The target is a WYL domain-containing protein from Sphingomonadales: MQHNSPTIADLGQTLAQAIRNKQMVQAVYNAVPMDLAPHQIFVRNDALYVSAFNPQKKRREDESPALGHFKIAGLTNLHLTQDQFAPLPEEGRRLPRESDQLIFAID

The starting binder is a nanobody, numbered sequentially along its chain: QVQLVESGGGLVQAGGSLRLSCAASGFTVSSYNMYWYRQAPGKEREWVAAILAIDGSTEYADSVKGRFTISRDNAKNTVYLQMNSLKPEDTAVYYCYVYRGGAYWGQGTQVTVSA

Predicted starting complex, target first:
Amino acid sequence: MQHNSPTIADLGQTLAQAIRNKQMVQAVYNAVPMDLAPHQIFVRNDALYVSAFNPQKKRREDESPALGHFKIAGLTNLHLTQDQFAPLPEEGRRLPRESDQLIFAID
Amino acid sequence: QVQLVESGGGLVQAGGSLRLSCAASGFTVSSYNMYWYRQAPGKEREWVAAILAIDGSTEYADSVKGRFTISRDNAKNTVYLQMNSLKPEDTAVYYCYVYRGGAYWGQGTQVTVSA
Repeated sequence: MQHNSPTIADLGQTLAQAIRNKQMVQAVYNAVPMDLAPHQIFVRNDALYVSAFNPQKKRREDESPALGHFKIAGLTNLHLTQDQFAPLPEEGRRLPRESDQLIFAID
Repeated sequence: QVQLVESGGGLVQAGGSLRLSCAASGFTVSSYNMYWYRQAPGKEREWVAAILAIDGSTEYADSVKGRFTISRDNAKNTVYLQMNSLKPEDTAVYYCYVYRGGAYWGQGTQVTVSA
């Protein structure tokens, strides 16, 4: 068993690779395992976040898909999968706050 | 073609047990995270348990931890949810879920726990 935990930088590198390649990732967040389609990495209050689409989230028929925002430090068991995703339209990729600093984004 | 079919639901008294099955086709269950969710009347669907592809480890929602066990039988391409010490609060439709080139849900199986 691997005994050292990934650093924040390790998690960021995995997510950046997923964003570059439009790869789905799997992770546990707040004790909930999920599949995520990562779109953006940004900074808020000196913490790194990933904007990602969660296809497991229930949505109404008239509700547009939206990115969730996940604190990178809260992701565990993060790894890439073989599956790719189609990105949400650019209109759905706006950062939530003016003060959020975009670090890396899906083309 | 990915398909998930749940079975094993029914009516059971509080304190009793049930085993749910999720028979999968179109993919190999051991290669993907497999999840159980449930939805009680008037409530949002909530996650219950998962078995992870990377190492076969299991995760549980706090409300079922110690009472429910997720497992899989790779030869039958089937995922199970063993539900022990059932409570009326466990009454719900239970769904199997996988992401494989898209999100796939089973049709669900009803579990009803009477006081």

All structures and binding effects described here are computed estimates, and only experiments could confirm them.

## Candidate 1: E59D

The binder's E59, in CDR2, lies in marginal contact with target P33 and N77. E59D keeps the negative charge but removes one methylene group. What this mutation does, in the prediction, is reduce binding. The candidate cannot be placed reliably on the target, perhaps because aspartate is too short to reach the surface. The starting design remains the baseline.

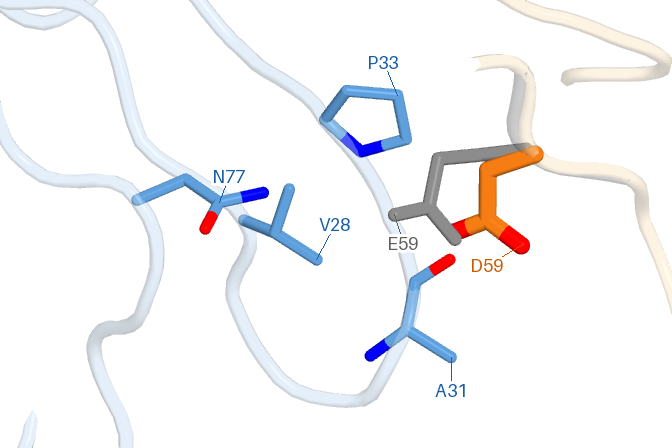
E59D is overlaid on the starting pose near target V28, A31, P33 and N77, with the old side chain gray, the new one orange and target residues blue. Throughout, dashed lines are the polar contacts of just the one model drawn; the text follows the consensus of the predictions, so the two can differ.

## Candidate 2: Y32L

Y32L replaces a CDR1 tyrosine that only grazes target D83. For binding to the target, the mutation is predicted to be beneficial. The leucine lightly touches target Q26 instead, an exchange too small to explain the gain. This candidate becomes the baseline, and in its model the binder's L52 and E59 both rest against target P33.

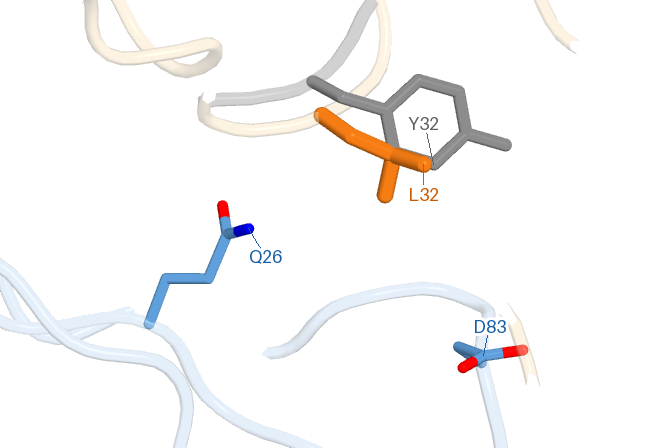
Y32L is shown with target Q26 and D83.

## Candidate 3: G102R

G102R puts a long, positive side chain on a CDR3 glycine that has no persistent contact with the target. Predicted binding is worse than that of the baseline. The arginine finds no steady partner either, and the binder's L52 loses its packing against target P33. Replacing the flexible glycine may alter the loop and shift how the binder sits. G102 is kept.

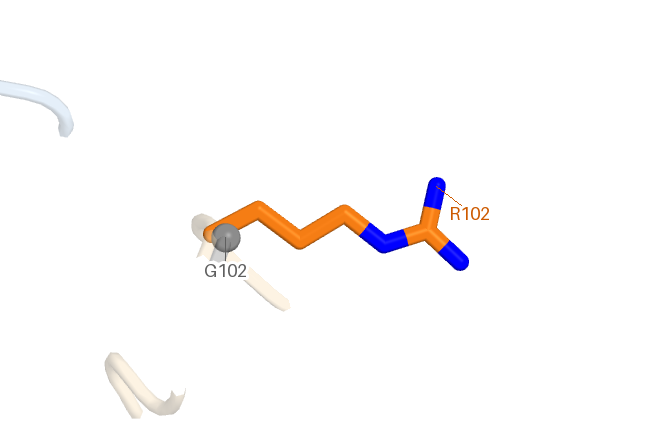
G102R is shown with no target residue close enough to be drawn.

## Candidate 4: Y35R and L52Q

The binder's Y35, in CDR1, lies against target P33, M34, D35 and Q56 and forms a hydrogen bond with D35. Its L52, in CDR2, also contacts P33. If the binder takes on Y35R and L52Q, its engagement with the target will likely be severely impaired. No dependable pose emerges. Arginine could in principle pair with the target's aspartate, but both mutations remove nonpolar surface from around the proline, which may matter more. Neither is retained.

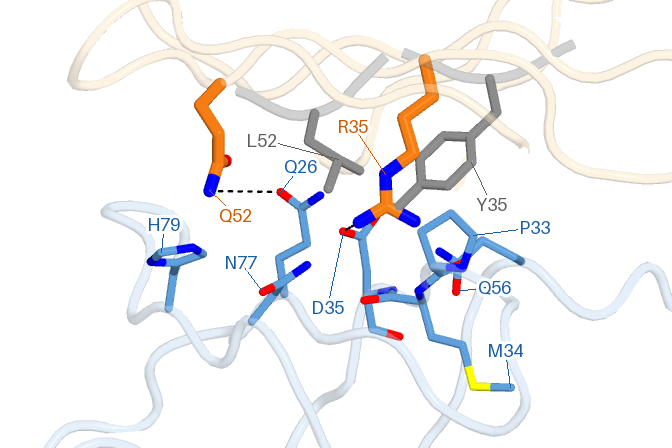
Y35R and L52Q are shown with target residues including P33, M34, D35 and Q56.

## Candidate 5: Y99F

In CDR3, Y99 sits against target M24, D35 and P55. Y99F removes only its hydroxyl group, and the predicted effect is to reduce binding. The phenylalanine keeps all three contacts and adds one with target D83, so lost packing does not explain the result. The hydroxyl may suit this partly acidic patch, although it makes no identified hydrogen bond. Y99 stays.

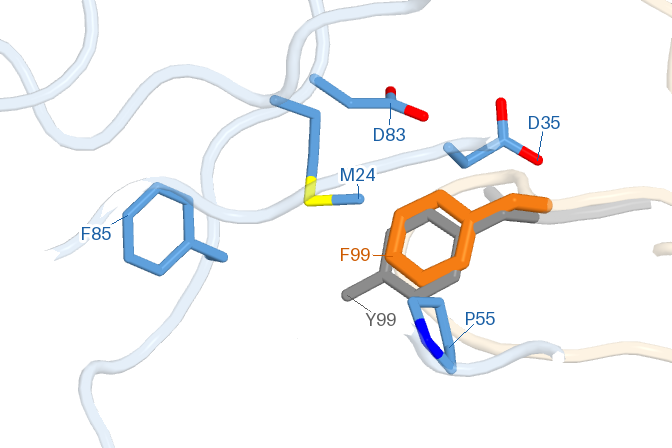
Y99F is shown with target M24, D35, P55, D83 and F85.

## Candidate 6: L52Y, Y97F and R100F

These mutations alter the binder's L52, which contacts target P33, Y97, which leans on target Q56, and R100, which brushes target D83. For binding, the combination is predicted to be highly detrimental. The model cannot settle on a bound arrangement. Crowding at the proline, or the loss of polar groups from CDR3, could be responsible, but the effects cannot be separated. The baseline is unchanged.

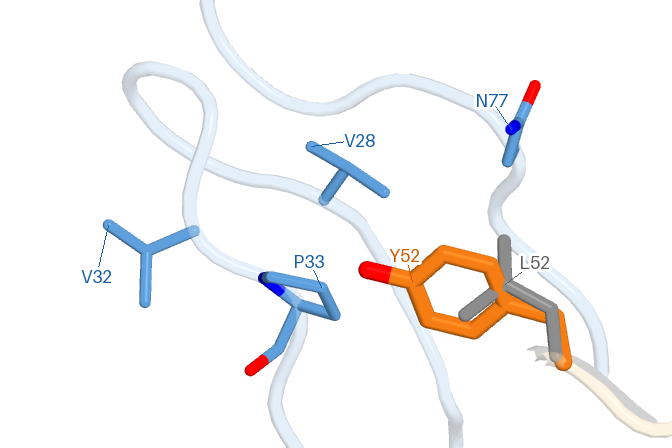
L52Y is overlaid on the baseline pose near target V28, V32, P33 and N77.

## Candidate 7: L52Y, A53Q and Y99E

L52Y and A53Q enlarge neighboring CDR2 residues, the first in contact with target P33 and the second just reaching target Q26. Y99E replaces the ring that meets target M24, D35 and P55. Computed binding is worse than that of the baseline, and the pose is uncertain. Added bulk in CDR2 and a negative charge near the target's D35 are both plausible causes. All three mutations are dropped.

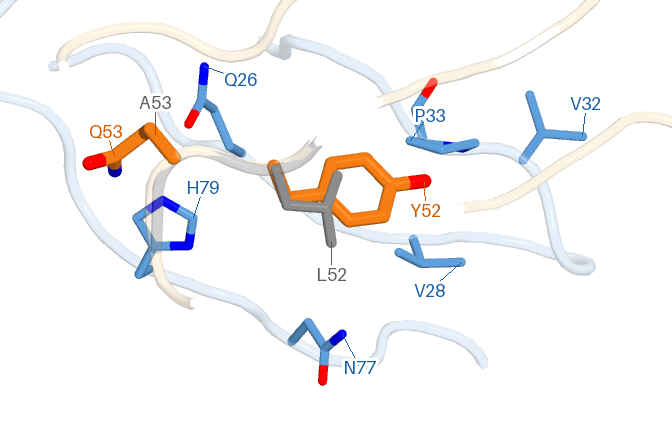
L52Y and A53Q are overlaid on the baseline pose near target residues including Q26, P33, N77 and H79.

## Candidate 8: E59D

E59D is now made in the baseline carrying Y32L, where the glutamate lies firmly against target P33. With this mutation, engagement with the target will likely be greatly impaired. Again no trustworthy pose is found. Since the charge is the same, the result suggests that position 59 needs enough length to reach the proline. The mutation is discarded.

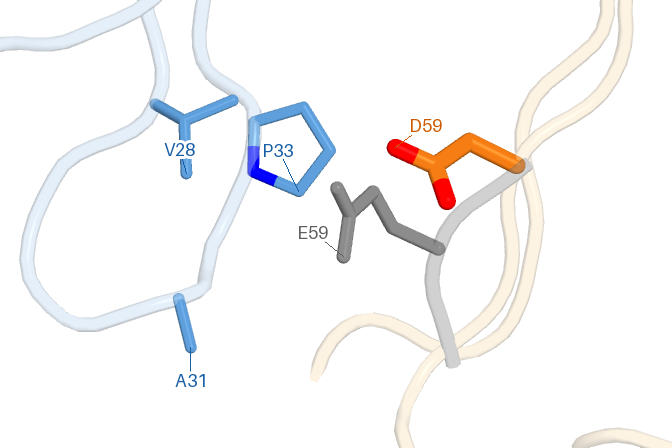
E59D is shown with target V28, A31 and P33.

## Candidate 9: N33Q, Y97Q and G101H

The binder's N33 contacts target Q26, its Y97 contacts target Q56, and the backbone of G101 forms a hydrogen bond with target D83. What N33Q, Y97Q and G101H do together is sharply reduce predicted binding. The binder's placement becomes unreliable. Histidine may disfavor a backbone shape that glycine allows, while the glutamines change the fit at two other contacts. No single cause is isolated, and the baseline stands.

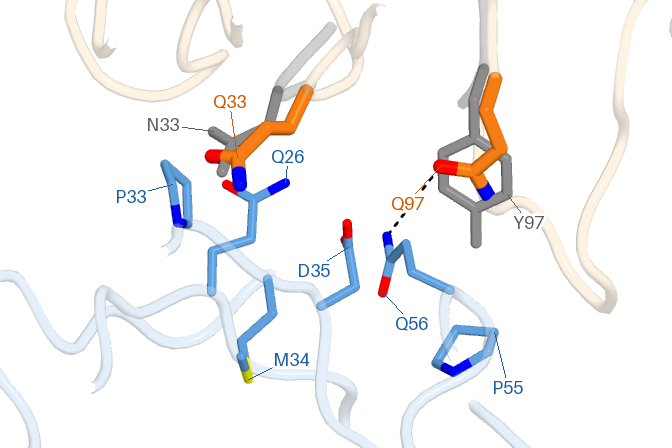
N33Q and Y97Q are shown with target residues including Q26, P33 and Q56.

## Candidate 10: A53S

A53S adds a hydroxyl to the CDR2 alanine that skims target Q26. For binding to the target, it is predicted to be about neutral. The serine does form a hydrogen bond with Q26, but such a bond may only repay the cost of taking both groups away from water. The baseline keeps A53.

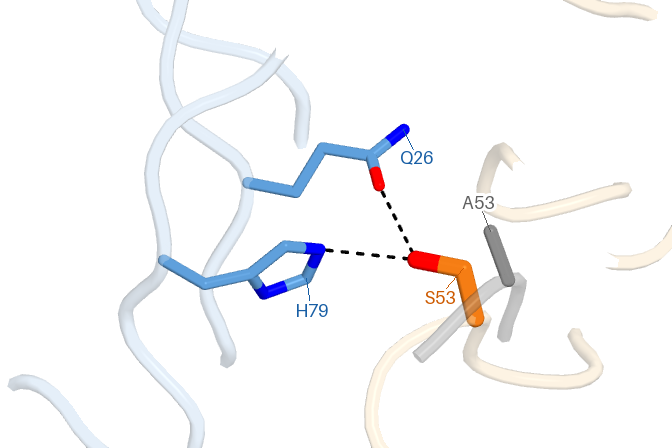
A53S is shown with target Q26 and H79.

## Candidate 11: I54V, Y97L and Y99V

Each of these mutations shrinks a contacting side chain of the binder: I54 against target H79, Y97 against Q56, and Y99 against M24, D35 and P55. Predicted binding is far worse than that of the baseline, with no well-defined pose. Smaller aliphatic groups probably cannot cover the same surface, although the share of each mutation is unknown. None is carried forward.

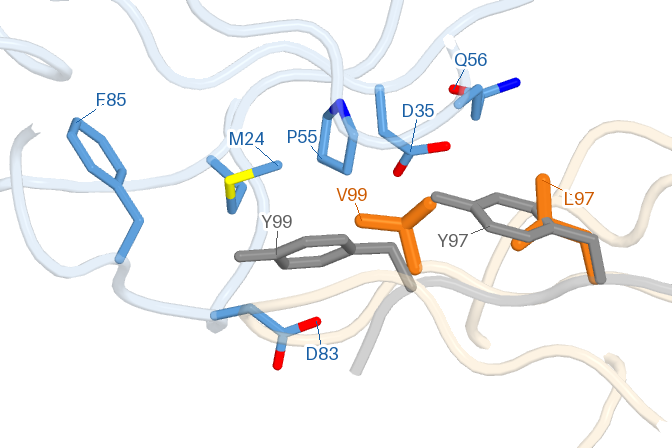
Y99V and Y97L are shown with target residues including M24, D35, P55 and Q56.

## Candidate 12: Y35D

Y35D alone replaces the binder tyrosine that spans target P33, M34, D35 and Q56. If the binder takes on this mutation, its engagement will likely be severely impaired. The prediction gives no credible complex. Aspartate lacks the ring and would bring a negative charge toward the target's D35, the tyrosine's hydrogen-bond partner, so both packing and polar pairing probably suffer. The tyrosine is retained.

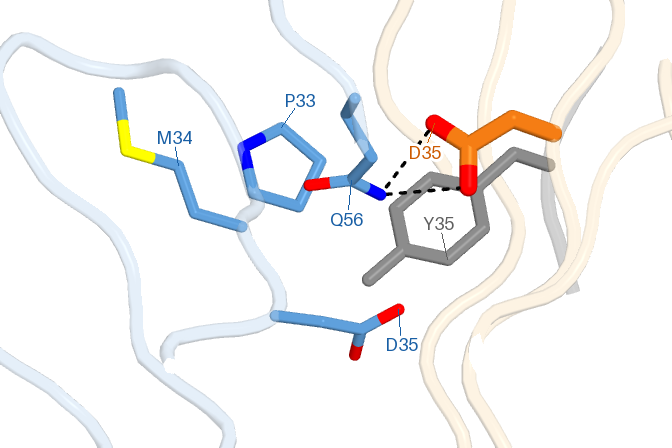
The binder's Y35D is shown with target P33, M34, D35 and Q56.

## Candidate 13: N33S and E59D

N33S shortens the binder residue that meets target Q26, and E59D shortens the one that meets target P33. The computed effect is to reduce binding greatly, leaving the pose unresolved. E59D already causes a large predicted loss on this baseline, so the result says little about serine at position 33. Both mutations are set aside.

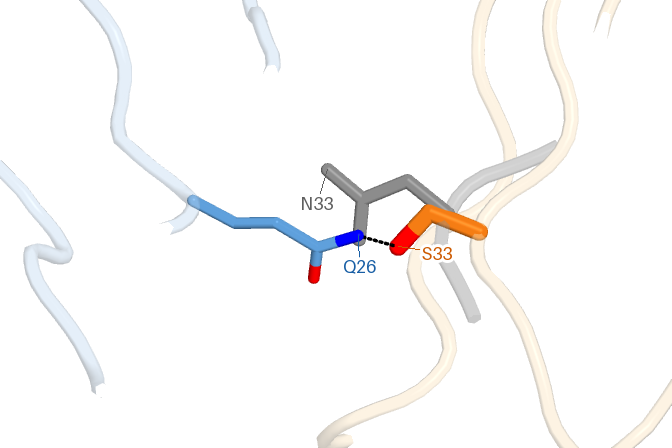
N33S is shown with target Q26.

## Candidate 14: N33Y, Y97F and R100K

N33Y enlarges the residue beside target Q26, Y97F removes the hydroxyl from the ring against target Q56, and R100K changes the basic group at the fringe of target D83. For binding, this set is predicted to be strongly detrimental, and no convincing pose is obtained. The bulky tyrosine may not fit, but Y97F also appears in candidate 6 and could contribute to both losses. The baseline does not change.

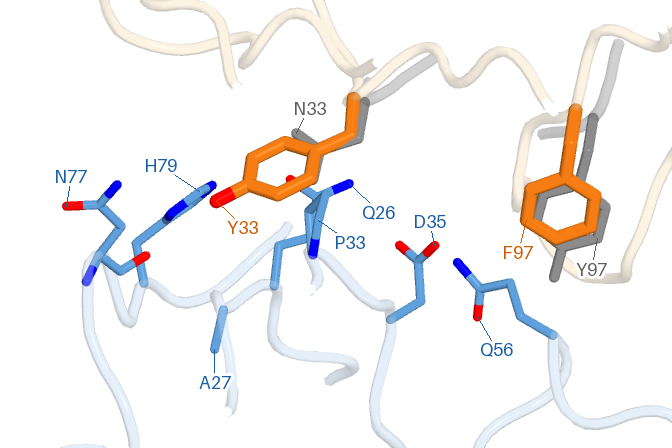
N33Y and Y97F are shown with target residues including Q26, P33, D35 and Q56.

## Candidate 15: Y99T

Y99T keeps a hydroxyl but removes the ring that contacts target M24, D35 and P55. Predicted binding is much worse than that of the baseline, and the binder cannot be positioned with confidence. The loss exceeds that of Y99F, which suggests that the ring's reach and broad surface matter more than the hydroxyl. Y99 is kept.

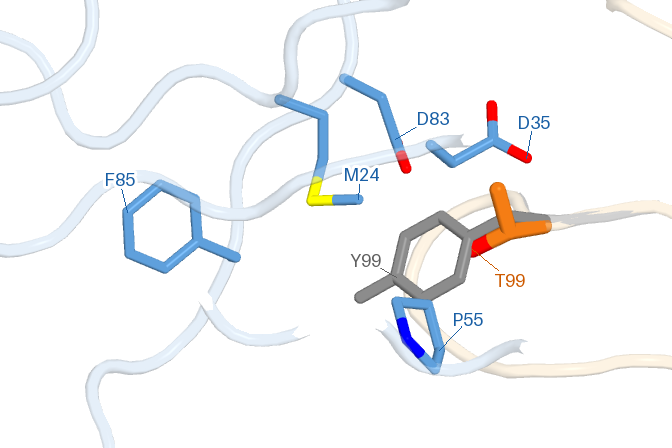
Y99T is overlaid on the baseline pose near target M24, D35, P55, D83 and F85.

## Candidate 16: Y99E

Y99E, this time alone, puts an acid in place of the ring against target M24, D35 and P55. The binder's engagement will likely be greatly impaired. Its pose is indeterminate, plausibly because glutamate gives up aromatic packing and is repelled by target D35 and D83. Why candidate 7, which includes this mutation, loses less is unclear. The mutation is not adopted.

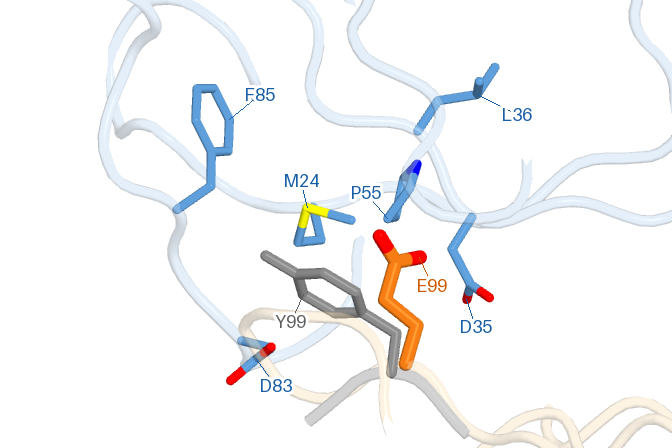
Y99E is overlaid on the baseline pose near target residues including M24, D35, P55 and D83.

## Candidate 17: E59M and R100H

E59M replaces the glutamate against target P33, and R100H replaces the arginine that only brushes target D83. What the pair does, according to the prediction, is boost binding. The methionine contacts target V28 and A31 as well as P33, and the histidine forms a hydrogen bond with D83. A long, uncharged side chain appears to suit that nonpolar patch, while the shorter histidine may be better placed than arginine to meet the aspartate. The credit cannot be divided, and both mutations enter the baseline.

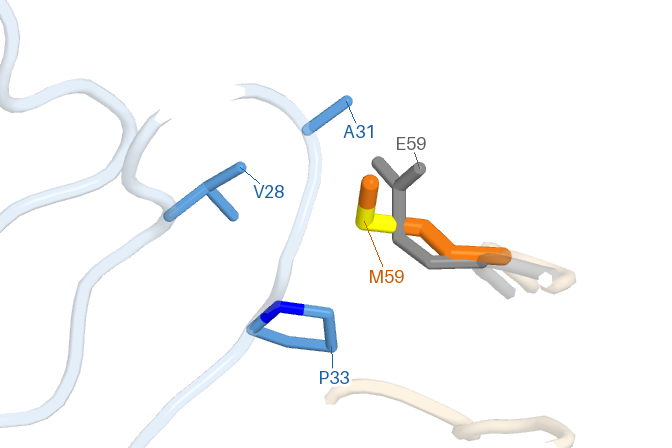
E59M is shown with target V28, A31 and P33.

## Candidate 18: A53S, I54L and A103S

The binder's A53 lightly touches target Q26, I54 rests on target H79, and A103 grazes target P55. For binding to the target, A53S, I54L and A103S together are predicted to be beneficial. S53 forms hydrogen bonds with both Q26 and H79, and L54 reaches N77 as well as H79. S103 remains peripheral, and the binder's Y35 loses its packing against target D35 but keeps the hydrogen bond.

Since A53S alone is neutral on the earlier baseline, the gain may come from leucine's different branching or from the two CDR2 residues fitting together. No candidate tests this, and all three mutations are carried forward.

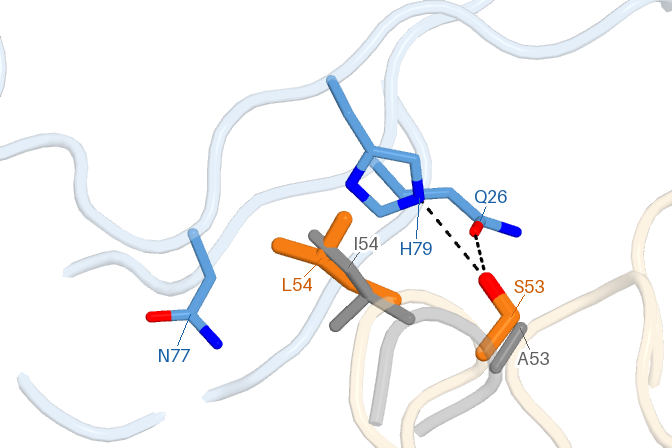
I54L and A53S are shown with target Q26, N77 and H79.

## Candidate 19: Y35W and S53N

The binder's Y35 contacts target P33, M34 and Q56 and forms a hydrogen bond with D35, while S53 bonds to target Q26 and H79. After Y35W and S53N, predicted binding is far worse than that of the baseline. No reliable pose remains. Both replacements are larger and present different polar groups, so either could disturb a close fit. The baseline is retained.

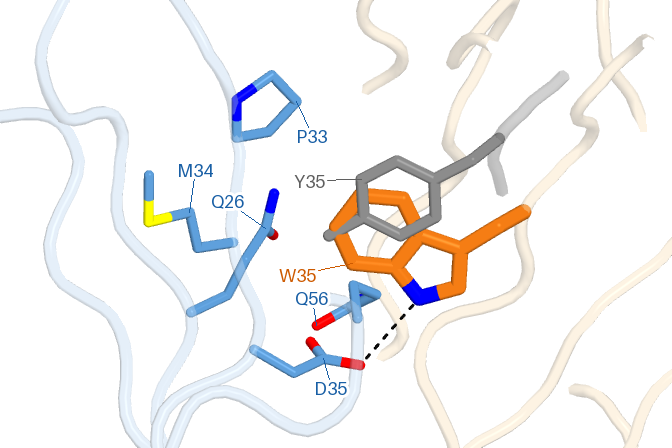
Y35W is shown with target Q26, P33, M34, D35 and Q56.

## What the target favors

The best design is candidate 18, which carries Y32L, A53S, I54L, E59M, R100H and A103S. It is predicted to bind far better than the starting nanobody, with moderate confidence in the modelled interface.

Its sequence is: QVQLVESGGGLVQAGGSLRLSCAASGFTVSSLNMYWYRQAPGKEREWVAAILSLDGSTMYADSVKGRFTISRDNAKNTVYLQMNSLKPEDTAVYYCYVYHGGSYWGQGTQVTVSA

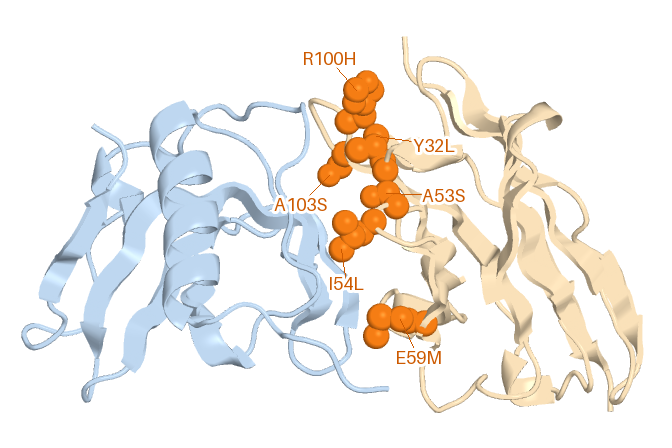
The final complex is shown with the target pale blue, the binder pale orange and the side chains that differ from the start as orange spheres.

The predictions favor aromatic and nonpolar cover for the target strand around P33, supplied by the binder's Y35, W47, A50, L52 and M59. Position 59 appears to need length, and methionine there also reaches target V28 and A31. Tyrosine is the preferred residue among those tried at binder position 35, where it combines packing with a hydrogen bond to target D35, and at position 99, where it covers target M24, D35 and P55.

Around this core, the favored design meets target Q56 with Y37 and Y97, Q26 with N33 and S53, H79 with S53 and L54, and D83 with H100. It also keeps leucine at position 32, for reasons the contacts leave unclear. Support for the individual choices at binder positions 33, 52, 54, 97 and 100 is less direct, because they change only in combinations, and positions 37, 47 and 50 are never varied.

The predictions argue against acids at binder positions 35 and 99, removing the ring or hydroxyl of Y99, shortening position 59 to aspartate, and placing arginine at position 102. An added contact or hydrogen bond does not by itself ensure better predicted binding, as Y99F and A53S show.